Antibody Fv variants against acyl carrier protein

A loop arginine of acyl carrier protein marked this site, where the starting antibody Fv met it with heavy-chain glutamates. All structures and binding outcomes described here were predicted by a model rather than measured.

Target sequence: MKENILDDLIAFLYRETRGYEVVISEDTEIESDLGVTGDDGEELICKFAKIYNVDITNFYFTKYFYPESMTSYHSNDVKVLKVRDLLNAVKAGKLNDDIIGK

Starting design: VH: EVQLVESGGGLVQPGGSLRLSCAASGFTFSKYIMNWVRQAPGKGLEWVGEINKKSRGYTTHYAESVKGRFTISRDDSKNSLYLQMNSLKTEDTAVYYCARESEEETDSGSFTYYFDPWGQGTTVTVSS VL: DIVMTQTPLSLSVTPGQPASISCKSSQSVEDNTGIYLLNWVLQKPGQSPQRLIYEASTRDSGVPDRFSGSGSGTDFTLKISRVEAEDVGVYYCMQEFLGFTFGQGTKLEIK

This is the structural model for those sequences.
Amino acid sequence: MKENILDDLIAFLYRETRGYEVVISEDTEIESDLGVTGDDGEELICKFAKIYNVDITNFYFTKYFYPESMTSYHSNDVKVLKVRDLLNAVKAGKLNDDIIGK
Amino acid sequence: EVQLVESGGGLVQPGGSLRLSCAASGFTFSKYIMNWVRQAPGKGLEWVGEINKKSRGYTTHYAESVKGRFTISRDDSKNSLYLQMNSLKTEDTAVYYCARESEEETDSGSFTYYFDPWGQGTTVTVSS
Amino acid sequence: DIVMTQTPLSLSVTPGQPASISCKSSQSVEDNTGIYLLNWVLQKPGQSPQRLIYEASTRDSGVPDRFSGSGSGTDFTLKISRVEAEDVGVYYCMQEFLGFTFGQGTKLEIK
Repeated sequence: MKENILDDLIAFLYRETRGYEVVISEDTEIESDLGVTGDDGEELICKFAKIYNVDITNFYFTKYFYPESMTSYHSNDVKVLKVRDLLNAVKAGKLNDDIIGK
Repeated sequence: EVQLVESGGGLVQPGGSLRLSCAASGFTFSKYIMNWVRQAPGKGLEWVGEINKKSRGYTTHYAESVKGRFTISRDDSKNSLYLQMNSLKTEDTAVYYCARESEEETDSGSFTYYFDPWGQGTTVTVSS
Repeated sequence: DIVMTQTPLSLSVTPGQPASISCKSSQSVEDNTGIYLLNWVLQKPGQSPQRLIYEASTRDSGVPDRFSGSGSGTDFTLKISRVEAEDVGVYYCMQEFLGFTFGQGTKLEIK
């Protein structure tokens, strides 16, 4: 049951990132391991939310994705978003700061 | 008007190299994944490869038949897509099309990807 | 690569008669929500390819309802209930699950 949800999410991430050379797991970091930054982070999360019926009303994209125009600006300022956080969001029906990092 | 125009095709010997170009106009080139598709004489369409956007690190993926021999690149400042073809074989003879990858949200809440527009194609002939 | 195998590769049809084209994928093209990422594309003579069907069975905008798609698992079918002269061309199935691959194409001709 839990593993089916994770396997489905991993397949979604492979298709969206085209990162077939990366081995994706629960510990994979969306930004640093999959290279998802800027507007692509917003697109990925919006697609994720639509496909998995996840409420992102209280998700703040700029906390988790570098702006494209400032990619070399703050390598350590962006909070980490992991595949596990997306998995937990599917189970909770929402993605916000309360879910992320638990 | 959204347009793609390929150029650089020609006759080349087996083992040779050739570089194709695709000039884009009428849309924000940097926002789209770009693709190469080919069609050998009397044969069907074959996807060759793709190149992602700058925000995705310009990552590329290739059909197995061309992997290691072909390289896709782009120059967003020139609205141009390129295909560098090395170690050419006679089976690489084809019309080569560039195509913009477009995305559409479906009624099922999912997403579908399709090629629109396509260029007119440029012909590559590999023969001795 | 996911291999798409079409049958038949050529089809001659009397106007007004039905046509059917099969496509088999070498592996699943079903996404995490049960949607088949399988398209049917038509290339008419002298034209660029145009999509007819996506998600195995959904007609694209402007496609006549005489075209229908079906299938499950790895087996998919495109049907034309009544072939018209304008339907001449080469029909491809195409998967979009992992990269893009086309079937070999099925050339439709009028008898």

The prefixes H: and L: denote the binder's heavy and light chains, and unprefixed residues belong to the target. Numbering runs sequentially along each chain, not by an antibody scheme. Each change was made on the incumbent, the best design at that point.

The L:F97Y variant, in CDR-L3, was a better predicted binder than the starting design. Phenylalanine had only grazed Arg15. Tyrosine hydrogen-bonded to Asp8, rested against Ala11 and made a backbone hydrogen bond to Arg15, so its hydroxyl probably helped seat the ring on this helix. The variant became the incumbent.

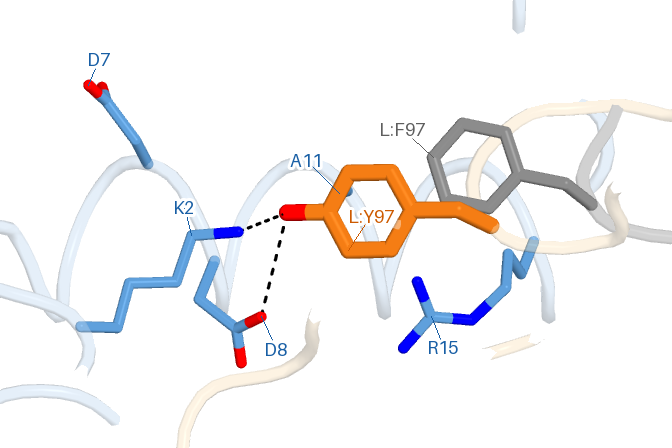
L:F97Y is shown with the old side chain gray, the new one orange, and target residues including Asp8, Ala11 and Arg15 blue. Throughout, dashed lines are the polar contacts of just the one model drawn; the description keeps to bonds found in a majority of the models.

In silico, the H:F111L variant's affinity declined sharply relative to the incumbent. The CDR-H3 phenylalanine had lain against Lys47, Lys50 and Ile51. With leucine, the complex could not be modelled reliably, so a need for the ring's broad surface remained an inference.

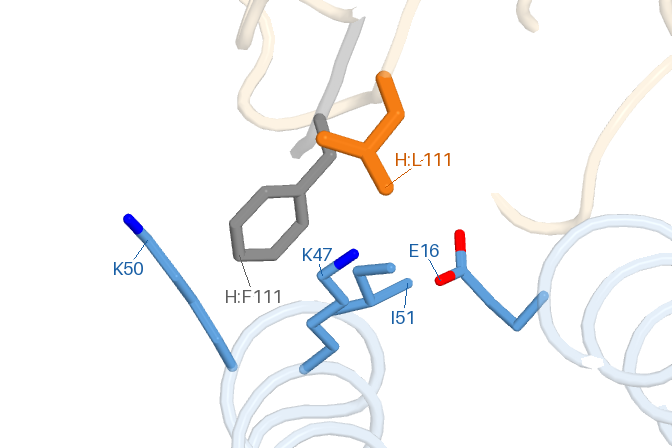
H:F111L is shown with target Glu16, Lys47, Lys50 and Ile51.

Under L:G99I, in CDR-L3, predicted affinity went down. Isoleucine pressed against Tyr20, which glycine had scarcely reached, but H:Ile33 lost its packing with Arg18, and L:Thr33 with Ile51. The added bulk may have disturbed the fit elsewhere.

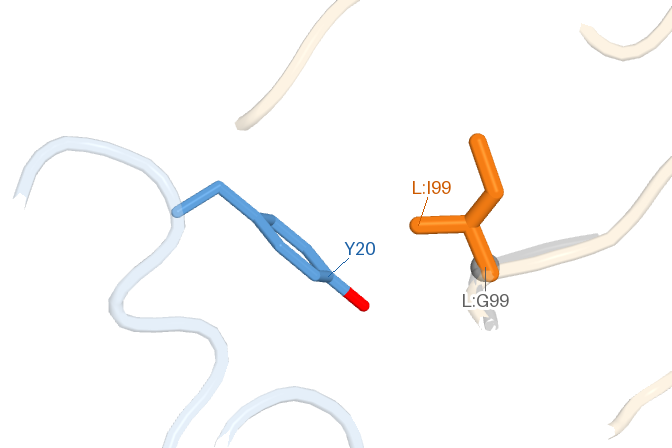
L:G99I is shown beside target Tyr20.

L:Y97L, compared with the incumbent, was predicted to reduce affinity. Leucine gave up the Asp8 hydrogen bond and the Ala11 contact and only brushed Arg15. A shorter, nonpolar side chain apparently could not span the gap to the helix.

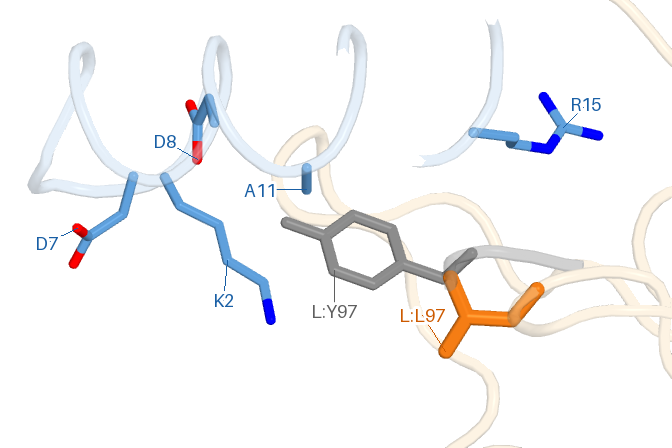
L:Y97L is shown near target Asp8, Ala11 and Arg15.

The H:F111Y variant was a worse modelled binder than the incumbent. Tyrosine kept the contacts with Lys47 and Ile51 but not Lys50, and the H:Lys53 salt bridge to Asp40 disappeared. A hydroxyl may have been poorly suited to a patch formed by isoleucine and the hydrocarbon stems of lysines.

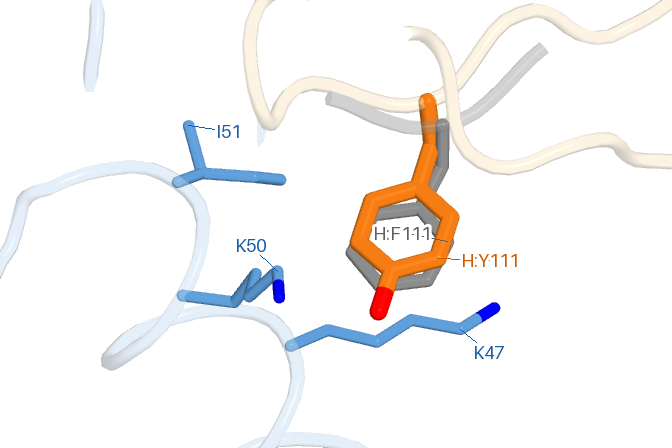
H:F111Y is shown with target Lys47, Lys50 and Ile51.

The computed affinity of the L:Y97H variant declined relative to the incumbent. Histidine held no stable target contact, whereas tyrosine had engaged Asp8, Ala11 and Arg15. Other binder residues picked up contacts with Arg15, but these apparently did not compensate for the smaller ring.

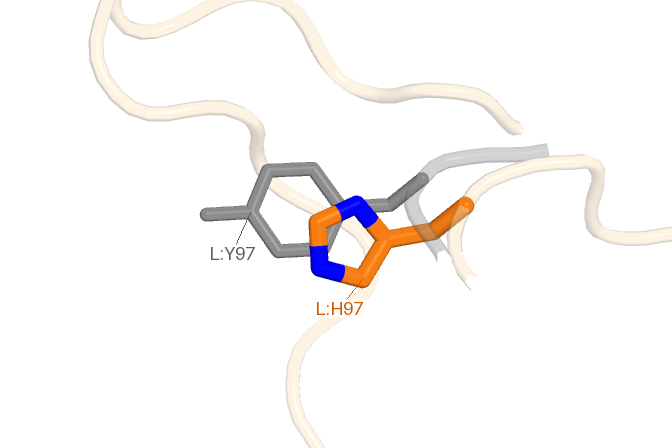
L:Y97H is shown with the old binder laid onto the new pose and no target residue close enough to draw.

Under L:L37Y, in CDR-L1, predicted affinity went up. Tyrosine kept leucine's packing against Arg15 and added a hydrogen bond to it, a plausible source of the gain. Nearby, L:Asn32 gained a bond to the Asn4 backbone, while L:Asp31 came up against the like-charged Asp8. L:F97Y/L37Y became the incumbent.

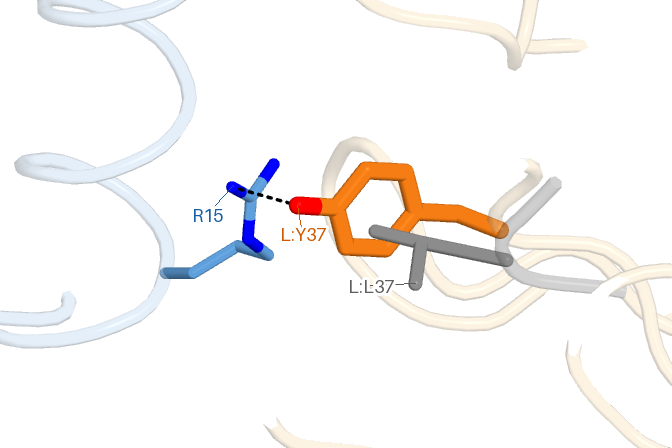
L:L37Y is shown beside target Arg15.

H:N52E, in CDR-H2, was predicted to reduce affinity greatly. Asparagine had skimmed Thr17 and Arg18, and glutamate stayed at the edge of Arg18 without forming a salt bridge. CDR-L1 also lost contacts with Asn4 and Asp8. With H:Glu50 and H:Glu101 already paired to Arg18, another carboxylate may have crowded in too much negative charge.

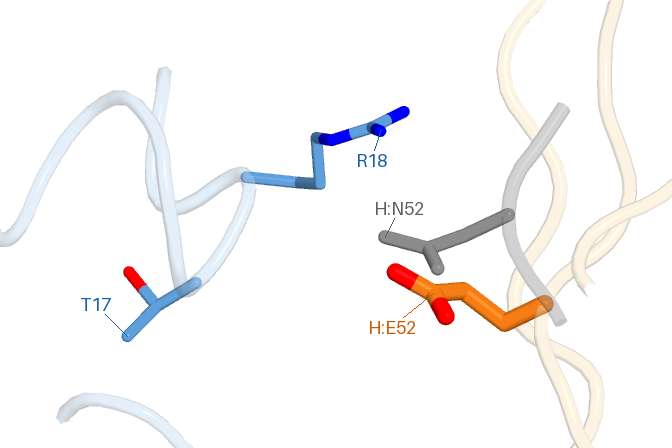
H:N52E is shown with target Thr17 and Arg18.

The H:I33L variant, in CDR-H1, was a worse predicted binder than the incumbent. Leucine made fuller contact with Arg18 than isoleucine had, but H:His61 lost its packing and hydrogen bond there, and H:Tyr113 lost its bond to Lys47. The new contact seemed to displace more useful ones.

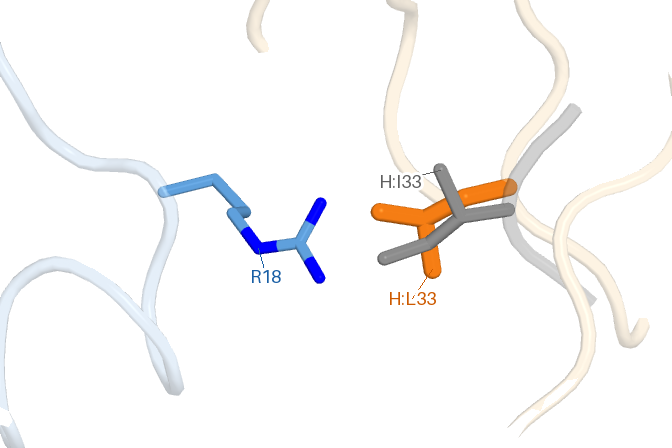
H:I33L is shown beside target Arg18.

In silico, the H:E101G variant's affinity fell far below the incumbent's. Removing this CDR-H3 glutamate abolished its salt bridge to Arg18, and glycine made no lasting contact. The pose shifted and the CDR-H2 contacts rearranged, suggesting that the bridge had helped position the whole binder.

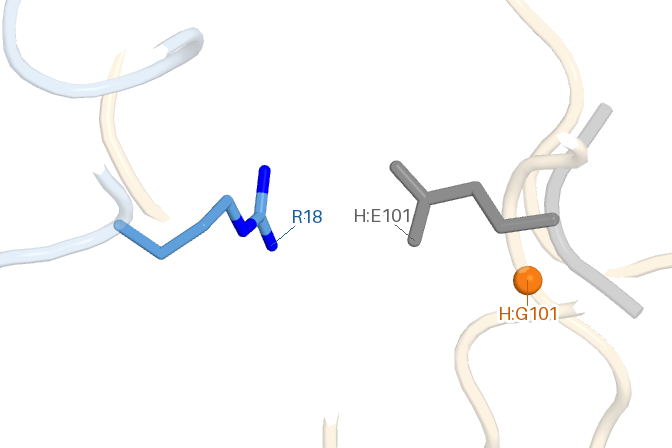
H:E101G is shown with target Arg18.

Under H:G109V, also in CDR-H3, modelled affinity went down steeply. Glycine had lightly touched Lys50 and Ile51, while valine leaned on Lys50. Elsewhere, H:Arg56 traded its bonds to the Leu34 and Gly35 backbones for other partners, and L:Asn32 lost a bond to Asp8. The loop may have accommodated a beta-branched residue poorly.

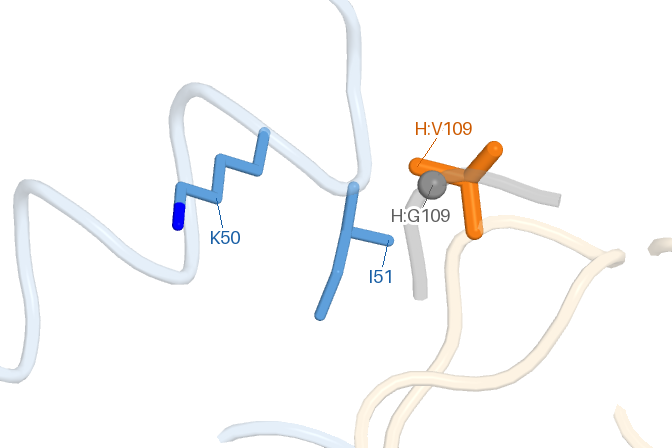
H:G109V is shown with target Lys50 and Ile51.

L:L98W, in CDR-L3, was predicted to reduce affinity severely. Leucine had sat against Tyr14, and tryptophan extended that contact to Ala11 and Tyr20. However, H:Arg56 lost its hydrogen bonds to the backbones of Thr17, Leu34 and Gly35, so the large ring may have fitted at the heavy chain's expense.

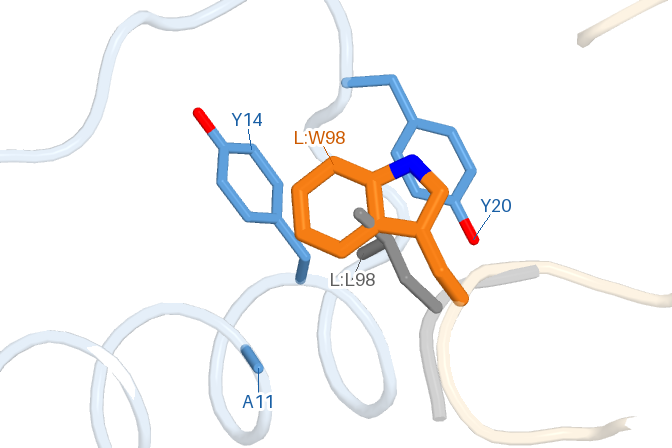
L:L98W is shown with target Ala11, Tyr14 and Tyr20.

The L:Y97G variant was a worse computed binder than the incumbent. Glycine lost the Ala11 packing and the backbone bond to Arg15, which it now merely grazed. Tyrosine no longer bonded to Asp8 in this incumbent, suggesting that its value also lay in reaching Ala11.

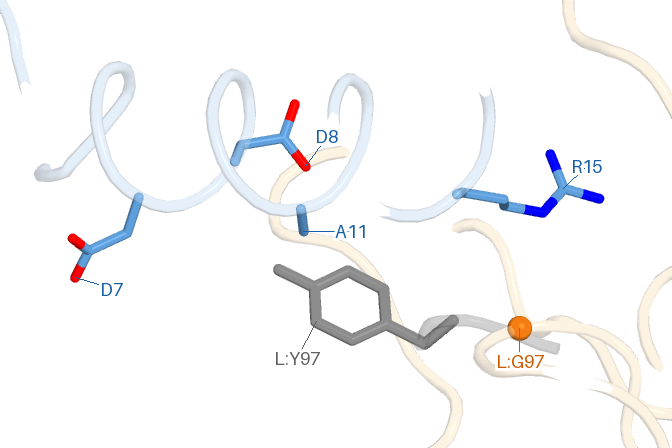
L:Y97G is shown with target Asp7, Asp8, Ala11 and Arg15.

In silico, the L:N32F variant's affinity was about on par with the incumbent's. The CDR-L1 asparagine had hydrogen-bonded to Asn4 and Asp8. Phenylalanine kept the backbone bond to Asp8 and lay against Ile5, Asp8 and Tyr52, apparently an even trade of polar contacts for packing. The change was not kept.

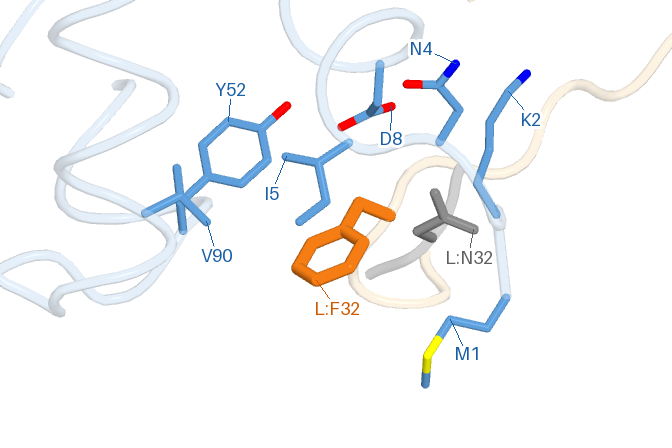
L:N32F is shown near target Asn4, Ile5, Asp8 and Tyr52.

Under L:D31L, in the same loop, predicted affinity went up. Aspartate had held a negative charge close to Asp8. Leucine removed that likely repulsion and nestled against Asp8, Ala11 and Phe12, a partly nonpolar surface suited to it. H:Phe111 and H:Tyr113 also gained contacts with Arg15. L:F97Y/L37Y/D31L became the incumbent.

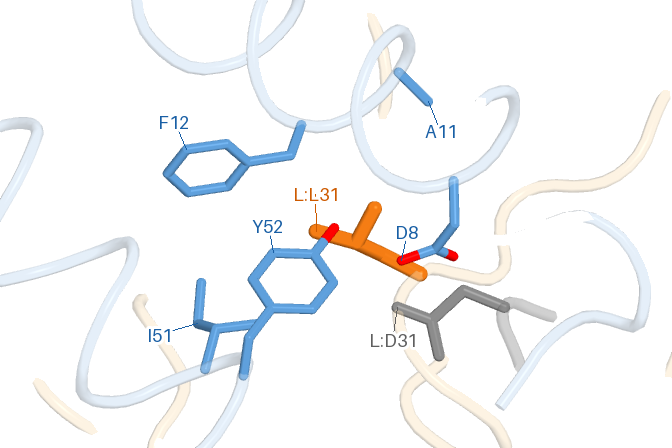
L:D31L is shown near target Asp8, Ala11 and Phe12.

H:G109N, compared with the incumbent, was predicted to roughly preserve affinity. Asparagine met Lys50 more fully than glycine had, just as valine did, but left the other contacts intact. Touching Lys50 thus did not explain valine's penalty, and side-chain shape seemed the likelier cause. Glycine was retained.

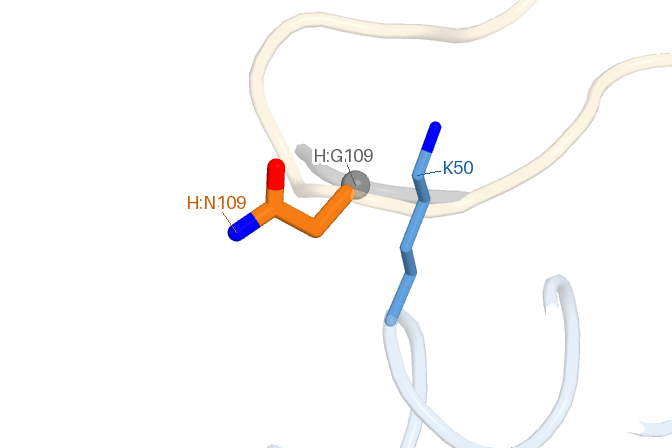
H:G109N is shown beside target Lys50.

The H:E103R variant, in CDR-H3, was a far worse predicted binder than the incumbent. Glutamate had formed a salt bridge with Lys47 while lying near the like-charged Glu43. Arginine reversed this, bridging to Glu43 and approaching Lys47. H:Tyr113 lost its Lys47 bond and Glu16 packing, and H:Phe111 left Lys50, so the original pairing probably supported these aromatic contacts.

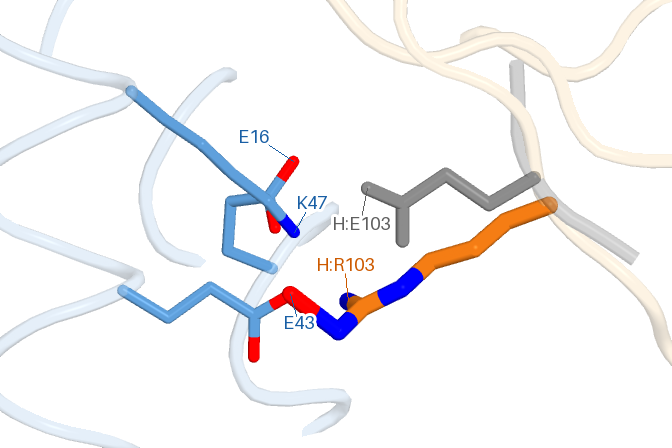
H:E103R is shown with target Glu16, Glu43 and Lys47.

The best design overall was L:F97Y/L37Y/D31L, with the heavy chain unchanged. It was predicted to bind far better than the start, and its interface was modelled with confidence.

Final design: VH: EVQLVESGGGLVQPGGSLRLSCAASGFTFSKYIMNWVRQAPGKGLEWVGEINKKSRGYTTHYAESVKGRFTISRDDSKNSLYLQMNSLKTEDTAVYYCARESEEETDSGSFTYYFDPWGQGTTVTVSS VL: DIVMTQTPLSLSVTPGQPASISCKSSQSVELNTGIYYLNWVLQKPGQSPQRLIYEASTRDSGVPDRFSGSGSGTDFTLKISRVEAEDVGVYYCMQEYLGFTFGQGTKLEIK

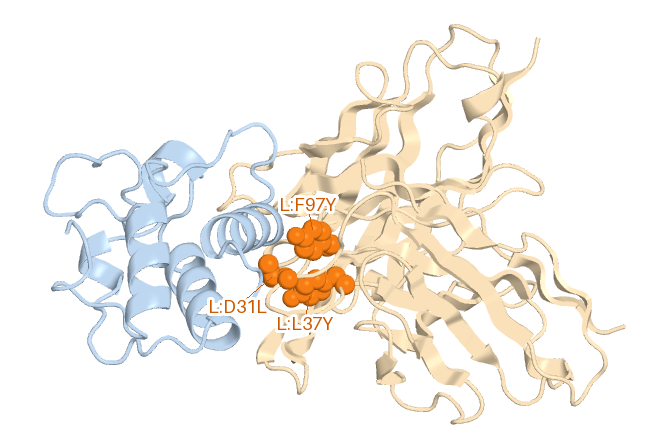
The final complex is shown with the target pale blue, the binder pale orange and the side chains that differ from the start as orange spheres.

On the heavy chain, the predictions favored acidic side chains paired with the target's basic ones, above all H:Glu101 with Arg18 and H:Glu103 with Lys47, and a plain phenyl ring at H:111 against Lys47 and Lys50. H:Glu50, H:Arg56, H:His61 and H:Tyr113 also carried contacts but were never varied. On the light chain, the predictions favored leucine over aspartate at L:31, facing Asp8, Ala11 and Phe12, and tyrosines at L:37 and L:97, reaching Arg15 and Ala11. L:32 accepted asparagine or phenylalanine, and H:109 glycine or asparagine.

The predictions argued against another acid at H:52, a positive charge at H:103, valine at H:109, leucine at H:33 and extra bulk at L:98 or L:99. Several of these added local contact while costing contacts elsewhere, so new packing was best judged against the whole modelled interface.